Engineer: How does a small protein grip a site made of an exposed strand, a glycine-containing loop and scattered charges, where water competes for every polar group? The target is a NUDIX hydrolase from the Rhizobium/Agrobacterium group, and the minibinder has 86 residues.

Target sequence: MLDEREKASAVTEAEVQQAGAICLRRSKRELQVLLVTSRRTGRWGLPKGHVEPDETTAEAAAREAFEEGGVRGKVSDQPFGSFHYVKGSPGRAYRVTAHVLVARSSSKLFPEQQVRRTKWFPIDQAVREAANPGLQDLLSKLAHEPICQTMAPHR

Starting binder: MKIYKLEIYSQDEDGKEKLLRRVESSDPEEYIKQAREALEKVLGDKPEAIEIIEALIKALSANLDSGDRTYSFEYDDKQYVVRFEN

Structure prediction before any mutation:
């Protein structure tokens, strides 16, 4: 029989906790999402990383937005959702808690600029370009949010 | 009655998914056993595959009643997607 503390510990050990930023900006009449390449595979995803012991997931997402994508802005305290992946050496399941961040600035000088490409995609294209199926689902959900509906480009 | 489902897909270079195996059960212990067996049949028993399988089974076991989840991973230069519904 497991008590509440033992259950919480088991869930933590089952998945490594990360946070990532869905960075949004307006460009003309269109909302765009920042995607960055994975260092190992070169595939498009969110700026993301491990949550440090003294951070909230919102704080980690904002930190990673700058470290991996050169973006600073206003991060939402409420998670938008999460997605998952696994790596095999060593075997680890990861949960990425995603926060929307409204970009205020973008710099080409950032800690990981030499090992990561970054690109702003129109949100519909970001859905198609994101490598992780769970991330694709989150971006698709975001594309139907009221703010994105009022800011989506008219064609 | 609650029914647990798991599906294992391969994904080609165009992102197209092919279903490889499907598991369904109303018994959580049997579900986990069958999920492990299905993953073993798809990925084999080399060390990295065993590590991926154990990581997935651990996550599945800890989250049986937490709703649907999708895990993606790469093994032996192939892309896989595991979806489960709880």
């Amino acid at each position: 029989m497991l008590d509440e503390r033992e259950k919480a510990s088991a869930v933590t050990e089952a998945e490594v906790q990360q946070a990532g930023a869905i960075c949004l900006r307006r460009s003309k009449r269109e909302l765009q999402v920042l995607l960055v390449t994975s260092r190992r595979t070169g595939r498009w995803g969110l700026p993301k990383g491990h949550v440090e012991p003294d951070e909230t997931t919102a704080e980690a997402a904002a930190r990673e937005a700058f470290e991996e994508g050169g973006v600073r802005g206003k991060v939402s305290d409420q998670p938008f959702g999460s997605f998952h992946y696994v790596k095999g050496s060593p075997g680890r399941a990861y949960r990425v808690t995603a926060h929307v961040l409204v970009a205020r600035s973008s710099s080409k000088l950032f800690p990981e600029q030499q090992v990561r490409r970054t690109k702003w995609f129109p949100i519909d294209q970001a859905v198609r370009e994101a490598a992780n199926p769970g991330l694709q689902d989150l971006l698709s959900k975001l594309a139907h949010e009221p703010i994105c509906q009022t800011m989506a480009p008219h064609r | 009655m609650k029914i647990y489902k798991l599906e294992i897909y391969s994904q080609d270079e165009d992102g197209k998914e092919k279903l490889l195996r499907r598991v369904e059960s109303s018994d959580p212990e049997e579900y986990i056993k069958q999920a492990r067996e299905a993953l073993e049949k798809v990925l084999g028993d080399k060390p990295e595959a065993i590590e991926i399988i154990e990581a997935l089974i651990k996550a599945l076991s800890a989250n049986l009643d937490s709703g649907d989840r999708t895990y993606s991973f790469e093994y032996d230069d192939k892309q896989y997607v595991v979806r489960f519904e709880n």

Analyst: The structures and binding outcomes here all come from computation, not experiment. Initially, the binder's second helix lies along the target's V86 to R92 stretch and reaches its V11 to E15 segment, while the binder's third strand pairs with the backbone of target V86. Each candidate is compared with the baseline, the best design so far.

Engineer: What does I52E+Q79E do?

Analyst: It is predicted to bind far more weakly. Binder I52, in the second helix, rests against target V86 and G88, while Q79, in the fourth strand, lies against target R43. With the glutamates, no reliable bound arrangement emerges. Burying a charge beside valine is a plausible cost, but the swaps aren't separated.

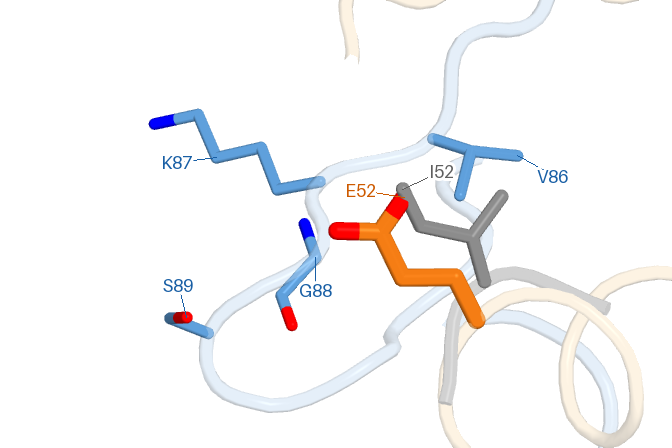
I52E near target V86 to S89, overlaid on the earlier pose, with the old side chain gray, the new orange and target residues blue. Dashes in these pictures mark polar contacts in a single prediction; the description keeps to bonds found in a majority of the models.

Engineer: And E51F, in the second helix?

Analyst: That is expected to reduce affinity. The binder's glutamate leans on target P90 and hydrogen-bonds to the G91 backbone. Phenylalanine cannot make that bond and only grazes the loop, so it seems to offer little in exchange.

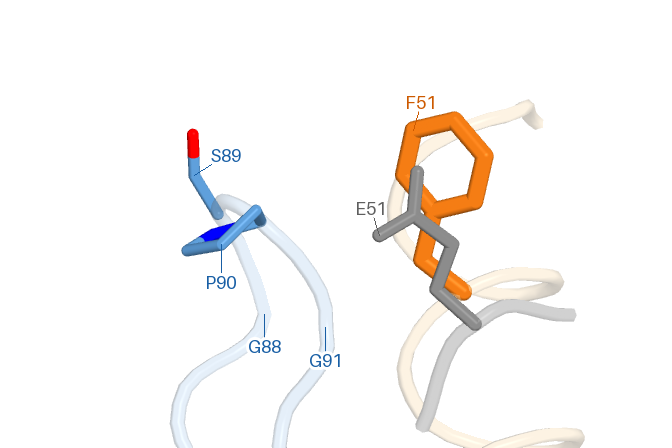
E51F beside target G88, S89, P90 and G91.

Engineer: How does K58E+F73H fare?

Analyst: It is computed to be strongly unfavorable. Binder K58, on the second helix, bonds to the target's E13 backbone and touches A14; glutamate loses both, just brushing T12. On the third strand, histidine keeps F73's contact with target V86, but binder I52 loses its own. Either the charge reversal or a more polar covering for V86 could be responsible.

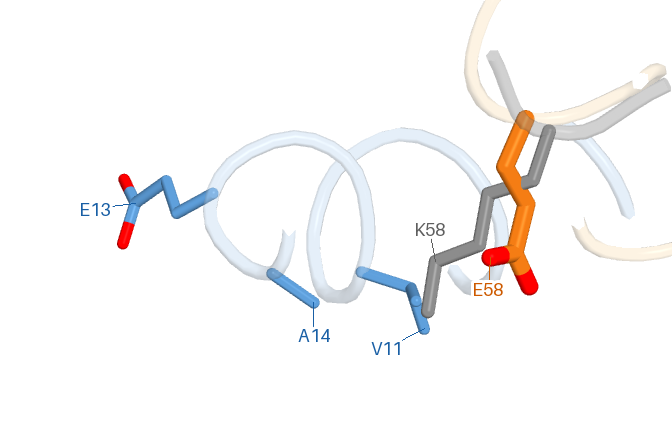
K58E with target V11, E13 and A14.

Engineer: What about E51Y?

Analyst: The prediction is weaker binding. Despite its hydroxyl, tyrosine doesn't recover the bond to target G91, and it only skims G88 and G91. Like phenylalanine, it appears to suit this loop less well than a side chain that bonds to the backbone.

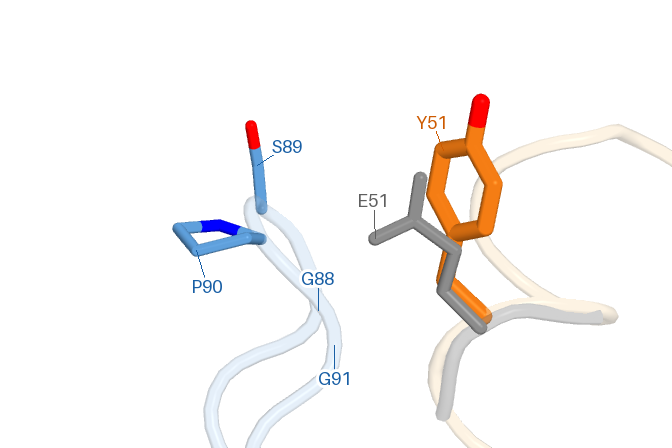
E51Y beside target G88, S89, P90 and G91.

Engineer: What happens with T70Q+Y71Q, in the third strand?

Analyst: This candidate is predicted to bind much more weakly. Binder T70 has only a glancing contact with target H84 and P133, whereas Y71 bonds to target E15 and covers H84 and V86. The variant cannot be placed with confidence. I suspect the missing ring, though both swaps may contribute.

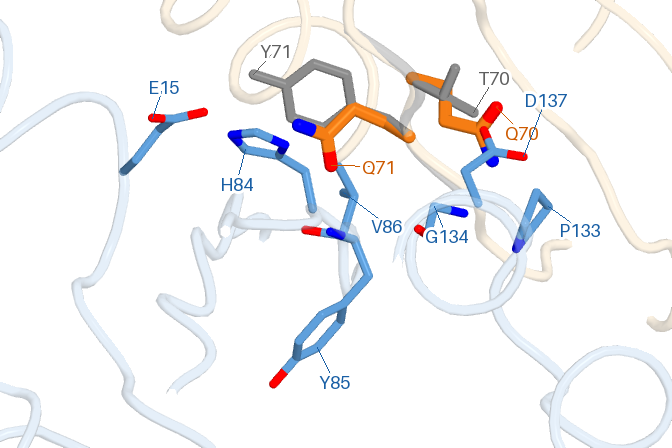
T70Q+Y71Q overlaid on the earlier pose, near target E15, H84, V86 and P133.

Engineer: And T70I?

Analyst: It is expected to enhance affinity and becomes the baseline. Isoleucine, like threonine, just grazes target H84 and P133, adding a faint touch on D137. Those contacts don't explain the gain, although isoleucine is generally well suited to strands.

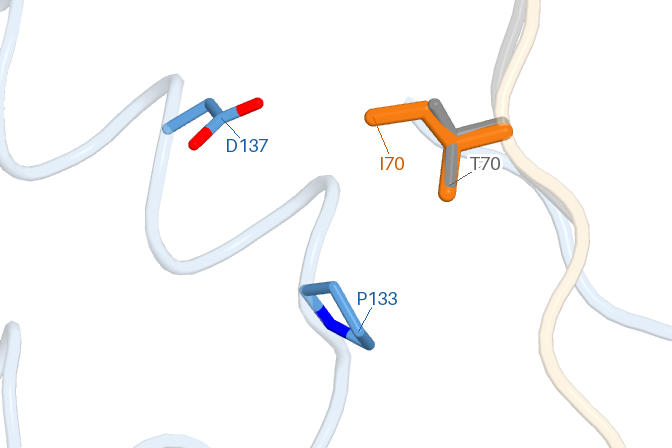
T70I near target P133 and D137.

Engineer: What comes of A59M+Y71F?

Analyst: The pair is computed to be unfavorable. On the binder's second helix, methionine extends alanine's contact with target E15 to A14 and A93. Phenylalanine still covers target H84 and V86 but cannot bond to E15, and a bond from binder Q79 to target R43 also goes. The wider reach brings no net benefit, and neither swap can be blamed individually.

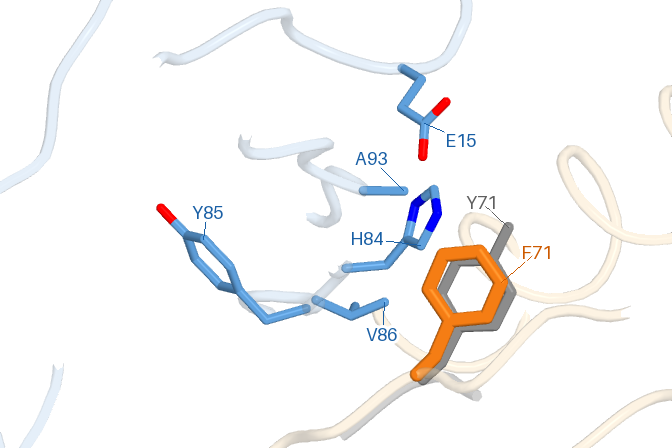
Y71F among target E15, H84, Y85, V86 and A93.

Engineer: How about A59V+S72N?

Analyst: It is predicted to bind more tightly, so both swaps enter the baseline. Valine touches target A14 as well as E15. In the third strand, asparagine keeps serine's backbone pairing with target V86, bonds to N132, and settles against N132 and P133. Binder Y71 also gains contact with target Y85. A closer fit at either position could account for the result.

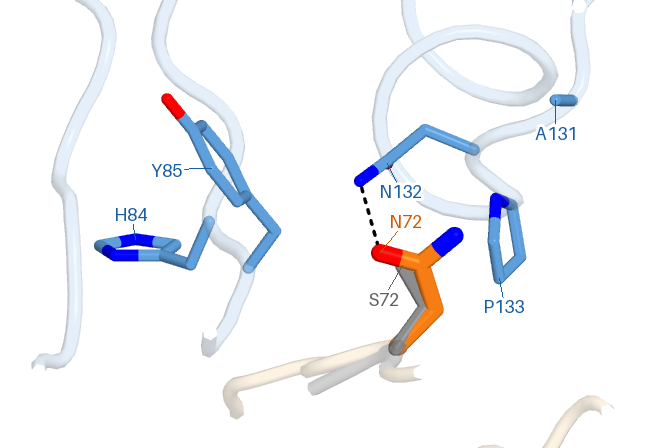
S72N with target H84, Y85, A131, N132 and P133.

Engineer: What does V59H+N72S do?

Analyst: A large reduction in affinity is expected. These swaps replace the binder's valine against target A14 and E15 and its asparagine against N132 and P133, and no dependable complex is modelled. Serine is tolerated in the starting design, so the bulky, polar histidine is the likelier cause, though it isn't tested alone.

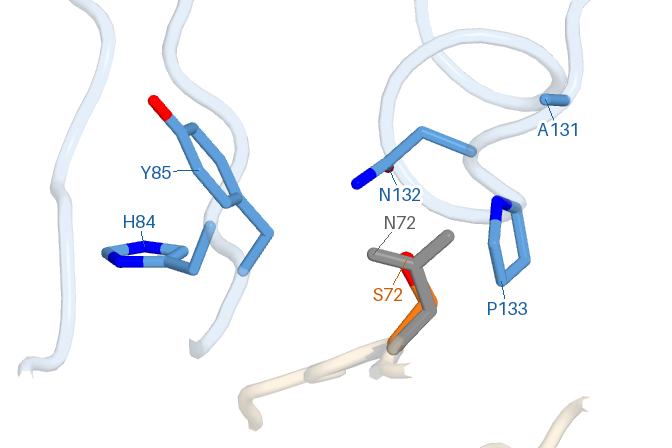
N72S overlaid on the earlier pose, near target H84, Y85 and A131 to P133.

Engineer: And L6A+N72Y?

Analyst: That is computed to be favorable, and both swaps carry forward. Binder position 6, in the first strand, makes no lasting target contact either way. Tyrosine gives up the hydrogen bond to target N132 but lies across A131, N132 and P133, and its backbone pairs with H84 as well as V86. Binder E13 gains a salt bridge to target R43, and binder E74 bonds to target T41, while the binder's Y71 and Q79 lose, respectively, contact with target Y85 and a bond to R43. The interface changes point to tyrosine, without excluding a role for L6A.

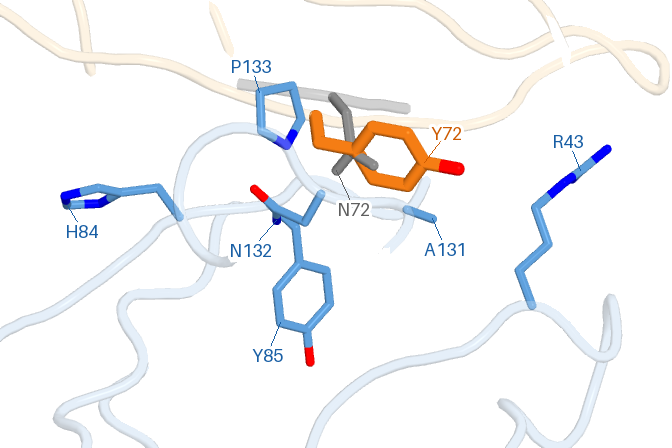
N72Y with target R43, H84, Y85 and A131 to P133.

Engineer: What does Y72S do by itself?

Analyst: It is predicted to bind more weakly. Serine restores the bond to target N132, and binder Y71 again touches target Y85. However, the ring's coverage of target A131 to P133 and the pairing with H84 disappear, as do binder E13's salt bridge and binder E74's hold on target T41. This isolates tyrosine's advantage over serine, and suggests that covering the patch outweighs a small polar contact.

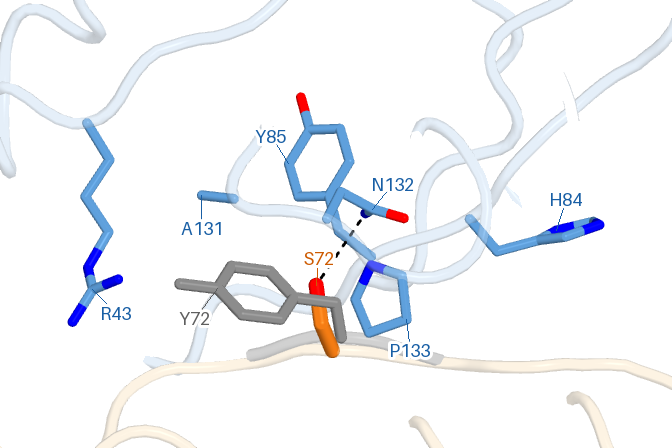
Y72S with target R43, H84, Y85 and A131 to P133.

Engineer: And Y72W?

Analyst: Predicted affinity is essentially unchanged, so tyrosine stays. Tryptophan covers the same target patch, reaches R43 and keeps the backbone pairing with V86, though not with H84. A broad aromatic face seems to matter more than tyrosine's hydroxyl.

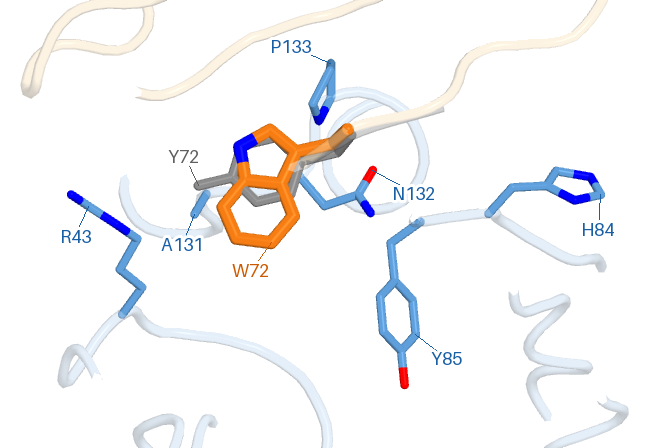
Y72W with target R43, H84, Y85 and A131 to P133.

Engineer: How does I52Q+V81L turn out?

Analyst: It is expected to reduce affinity sharply. Glutamine still meets target V86 but loses G88, as does binder E48. Leucine, in the fourth strand, retains valine's contact with target P133. Binder E51 and Y71 gain bonds to target S89 and H84, while binder Q11 and E13 lose their links to target A131 and R43. As with I52E, a polar group beside target V86 is suspect, but again it comes with another swap.

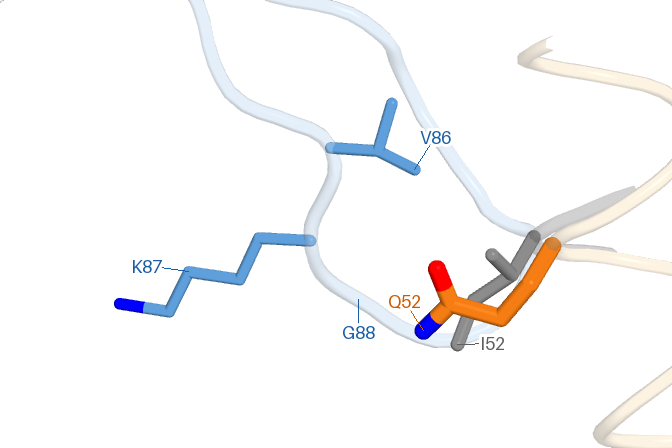
I52Q against target V86, K87 and G88.

Engineer: What about E17R+Y71F?

Analyst: It is computed to be about neutral, and the baseline stands. In the binder's second strand, arginine only brushes target P133, as glutamate does, along with Q136. Phenylalanine keeps target H84 and V86 but lets go of E15, and binder R69 loses its E15 salt bridge and H84 contact. Unless arginine compensates, the hydroxyl looks dispensable here, which shifts some suspicion for the earlier A59M+Y71F result toward methionine.

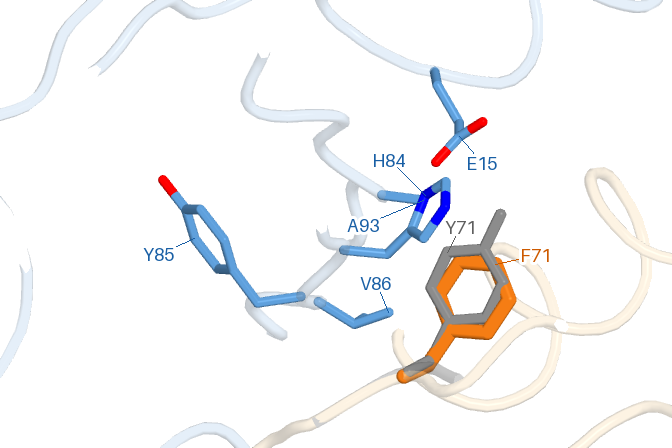
Y71F among target E15, H84, Y85, V86 and A93.

Engineer: And E51D?

Analyst: No real change in affinity is expected, and glutamate is retained. The shorter aspartate bonds to the backbone of target S89 instead of G91, and rests against G91 rather than G88 and P90. The loop apparently accepts either acid, perhaps because each finds a backbone partner.

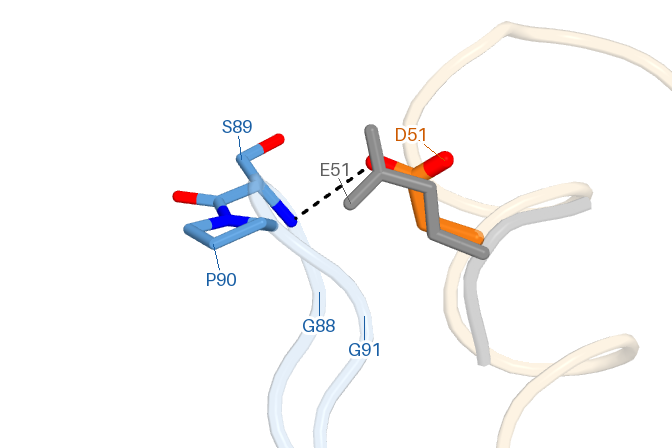
E51D beside target G88, S89, P90 and G91.

Engineer: What follows from K58R+F73D?

Analyst: The candidate is predicted to bind far more weakly. Arginine trades lysine's contact with target A14 for a bond to the G91 backbone. Aspartate stays beside target V86 and forms a salt bridge with R40, and binder Q79 bonds to target R43. Yet binder Y71 comes off target V86, Y72 loses its pairing with H84, and Q11 its bond to A131. The new polar links probably cannot repay a disrupted nonpolar cluster, though the blame can't be divided.

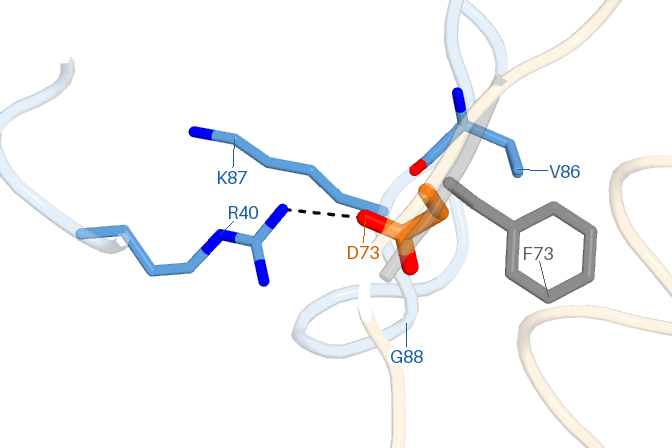
F73D with target R40, V86, K87 and G88.

Engineer: How does Y72V+D77Y compare?

Analyst: It is computed to be unfavorable. Valine keeps target N132, P133 and the V86 pairing, but loses A131 and H84. In a binder loop, D77 grazes target R43, whereas tyrosine finds no consistent partner. Binder Q79 gains bonds to target R43 and A131, while binder Q11, E13 and E74 lose polar links. This fits a preference for a large ring at position 72, although D77Y may contribute.

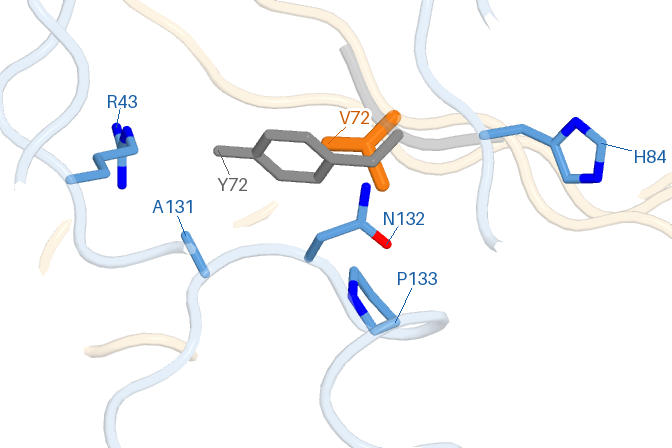
Y72V with target R43, H84 and A131 to P133.

Engineer: And V59Y+Y72G?

Analyst: Affinity is expected to fall steeply. The binder loses the ring covering target A131 to P133 and gains a bulky one where valine fits against A14 and E15. No trustworthy binding geometry results. Crowding at position 59 and a bare, flexible strand at 72 are both plausible causes.

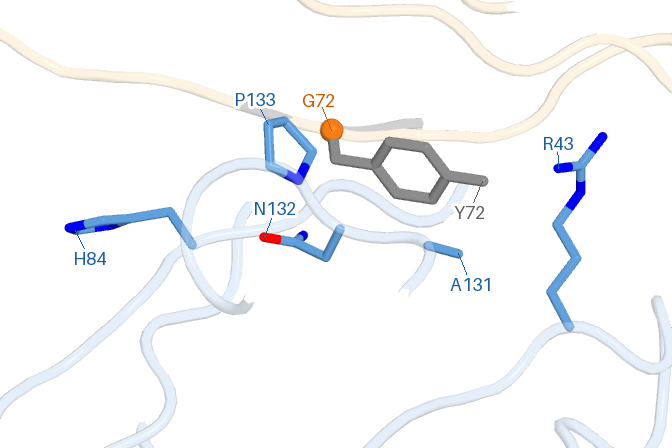
Y72G overlaid on the earlier pose, near target R43, H84 and A131 to P133.

Engineer: Which design is best overall?

Analyst: The one carrying L6A+A59V+T70I+S72Y. It is predicted to bind far more tightly than the start, with a confidently modelled interface.

Final binder: MKIYKAEIYSQDEDGKEKLLRRVESSDPEEYIKQAREALEKVLGDKPEAIEIIEALIKVLSANLDSGDRIYYFEYDDKQYVVRFEN

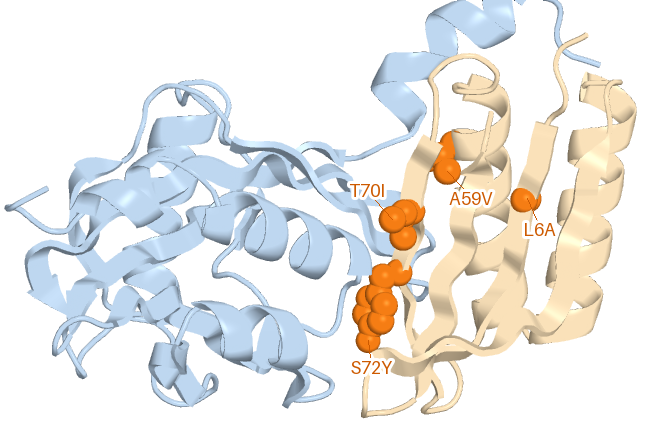
The whole final complex, target pale blue and binder pale orange, with side chains that differ from the start as orange spheres.

Engineer: So what does this target want from a binder?

Analyst: The predictions favor a strand that pairs with the target's H84 and V86 backbone, with tyrosine or tryptophan at binder position 72 covering target A131 to P133. Around target V86, they favor a nonpolar cluster of binder I52, L56 and F73, plus an aromatic ring at 71. Isoleucine is preferred to threonine at binder position 70, compact valine suits 59, and an acid at 51 suits the target's loop backbone. Salt bridges from binder E13 and E74 to target R43, and from binder R69 to target E15, complete the modelled interface, though none is tested in isolation.

The predictions argue against aromatics at binder position 51 and small side chains at 72. They also discourage polar replacements at 52, 71 and 73, and bulky ones at 59, although that evidence comes entirely from paired swaps.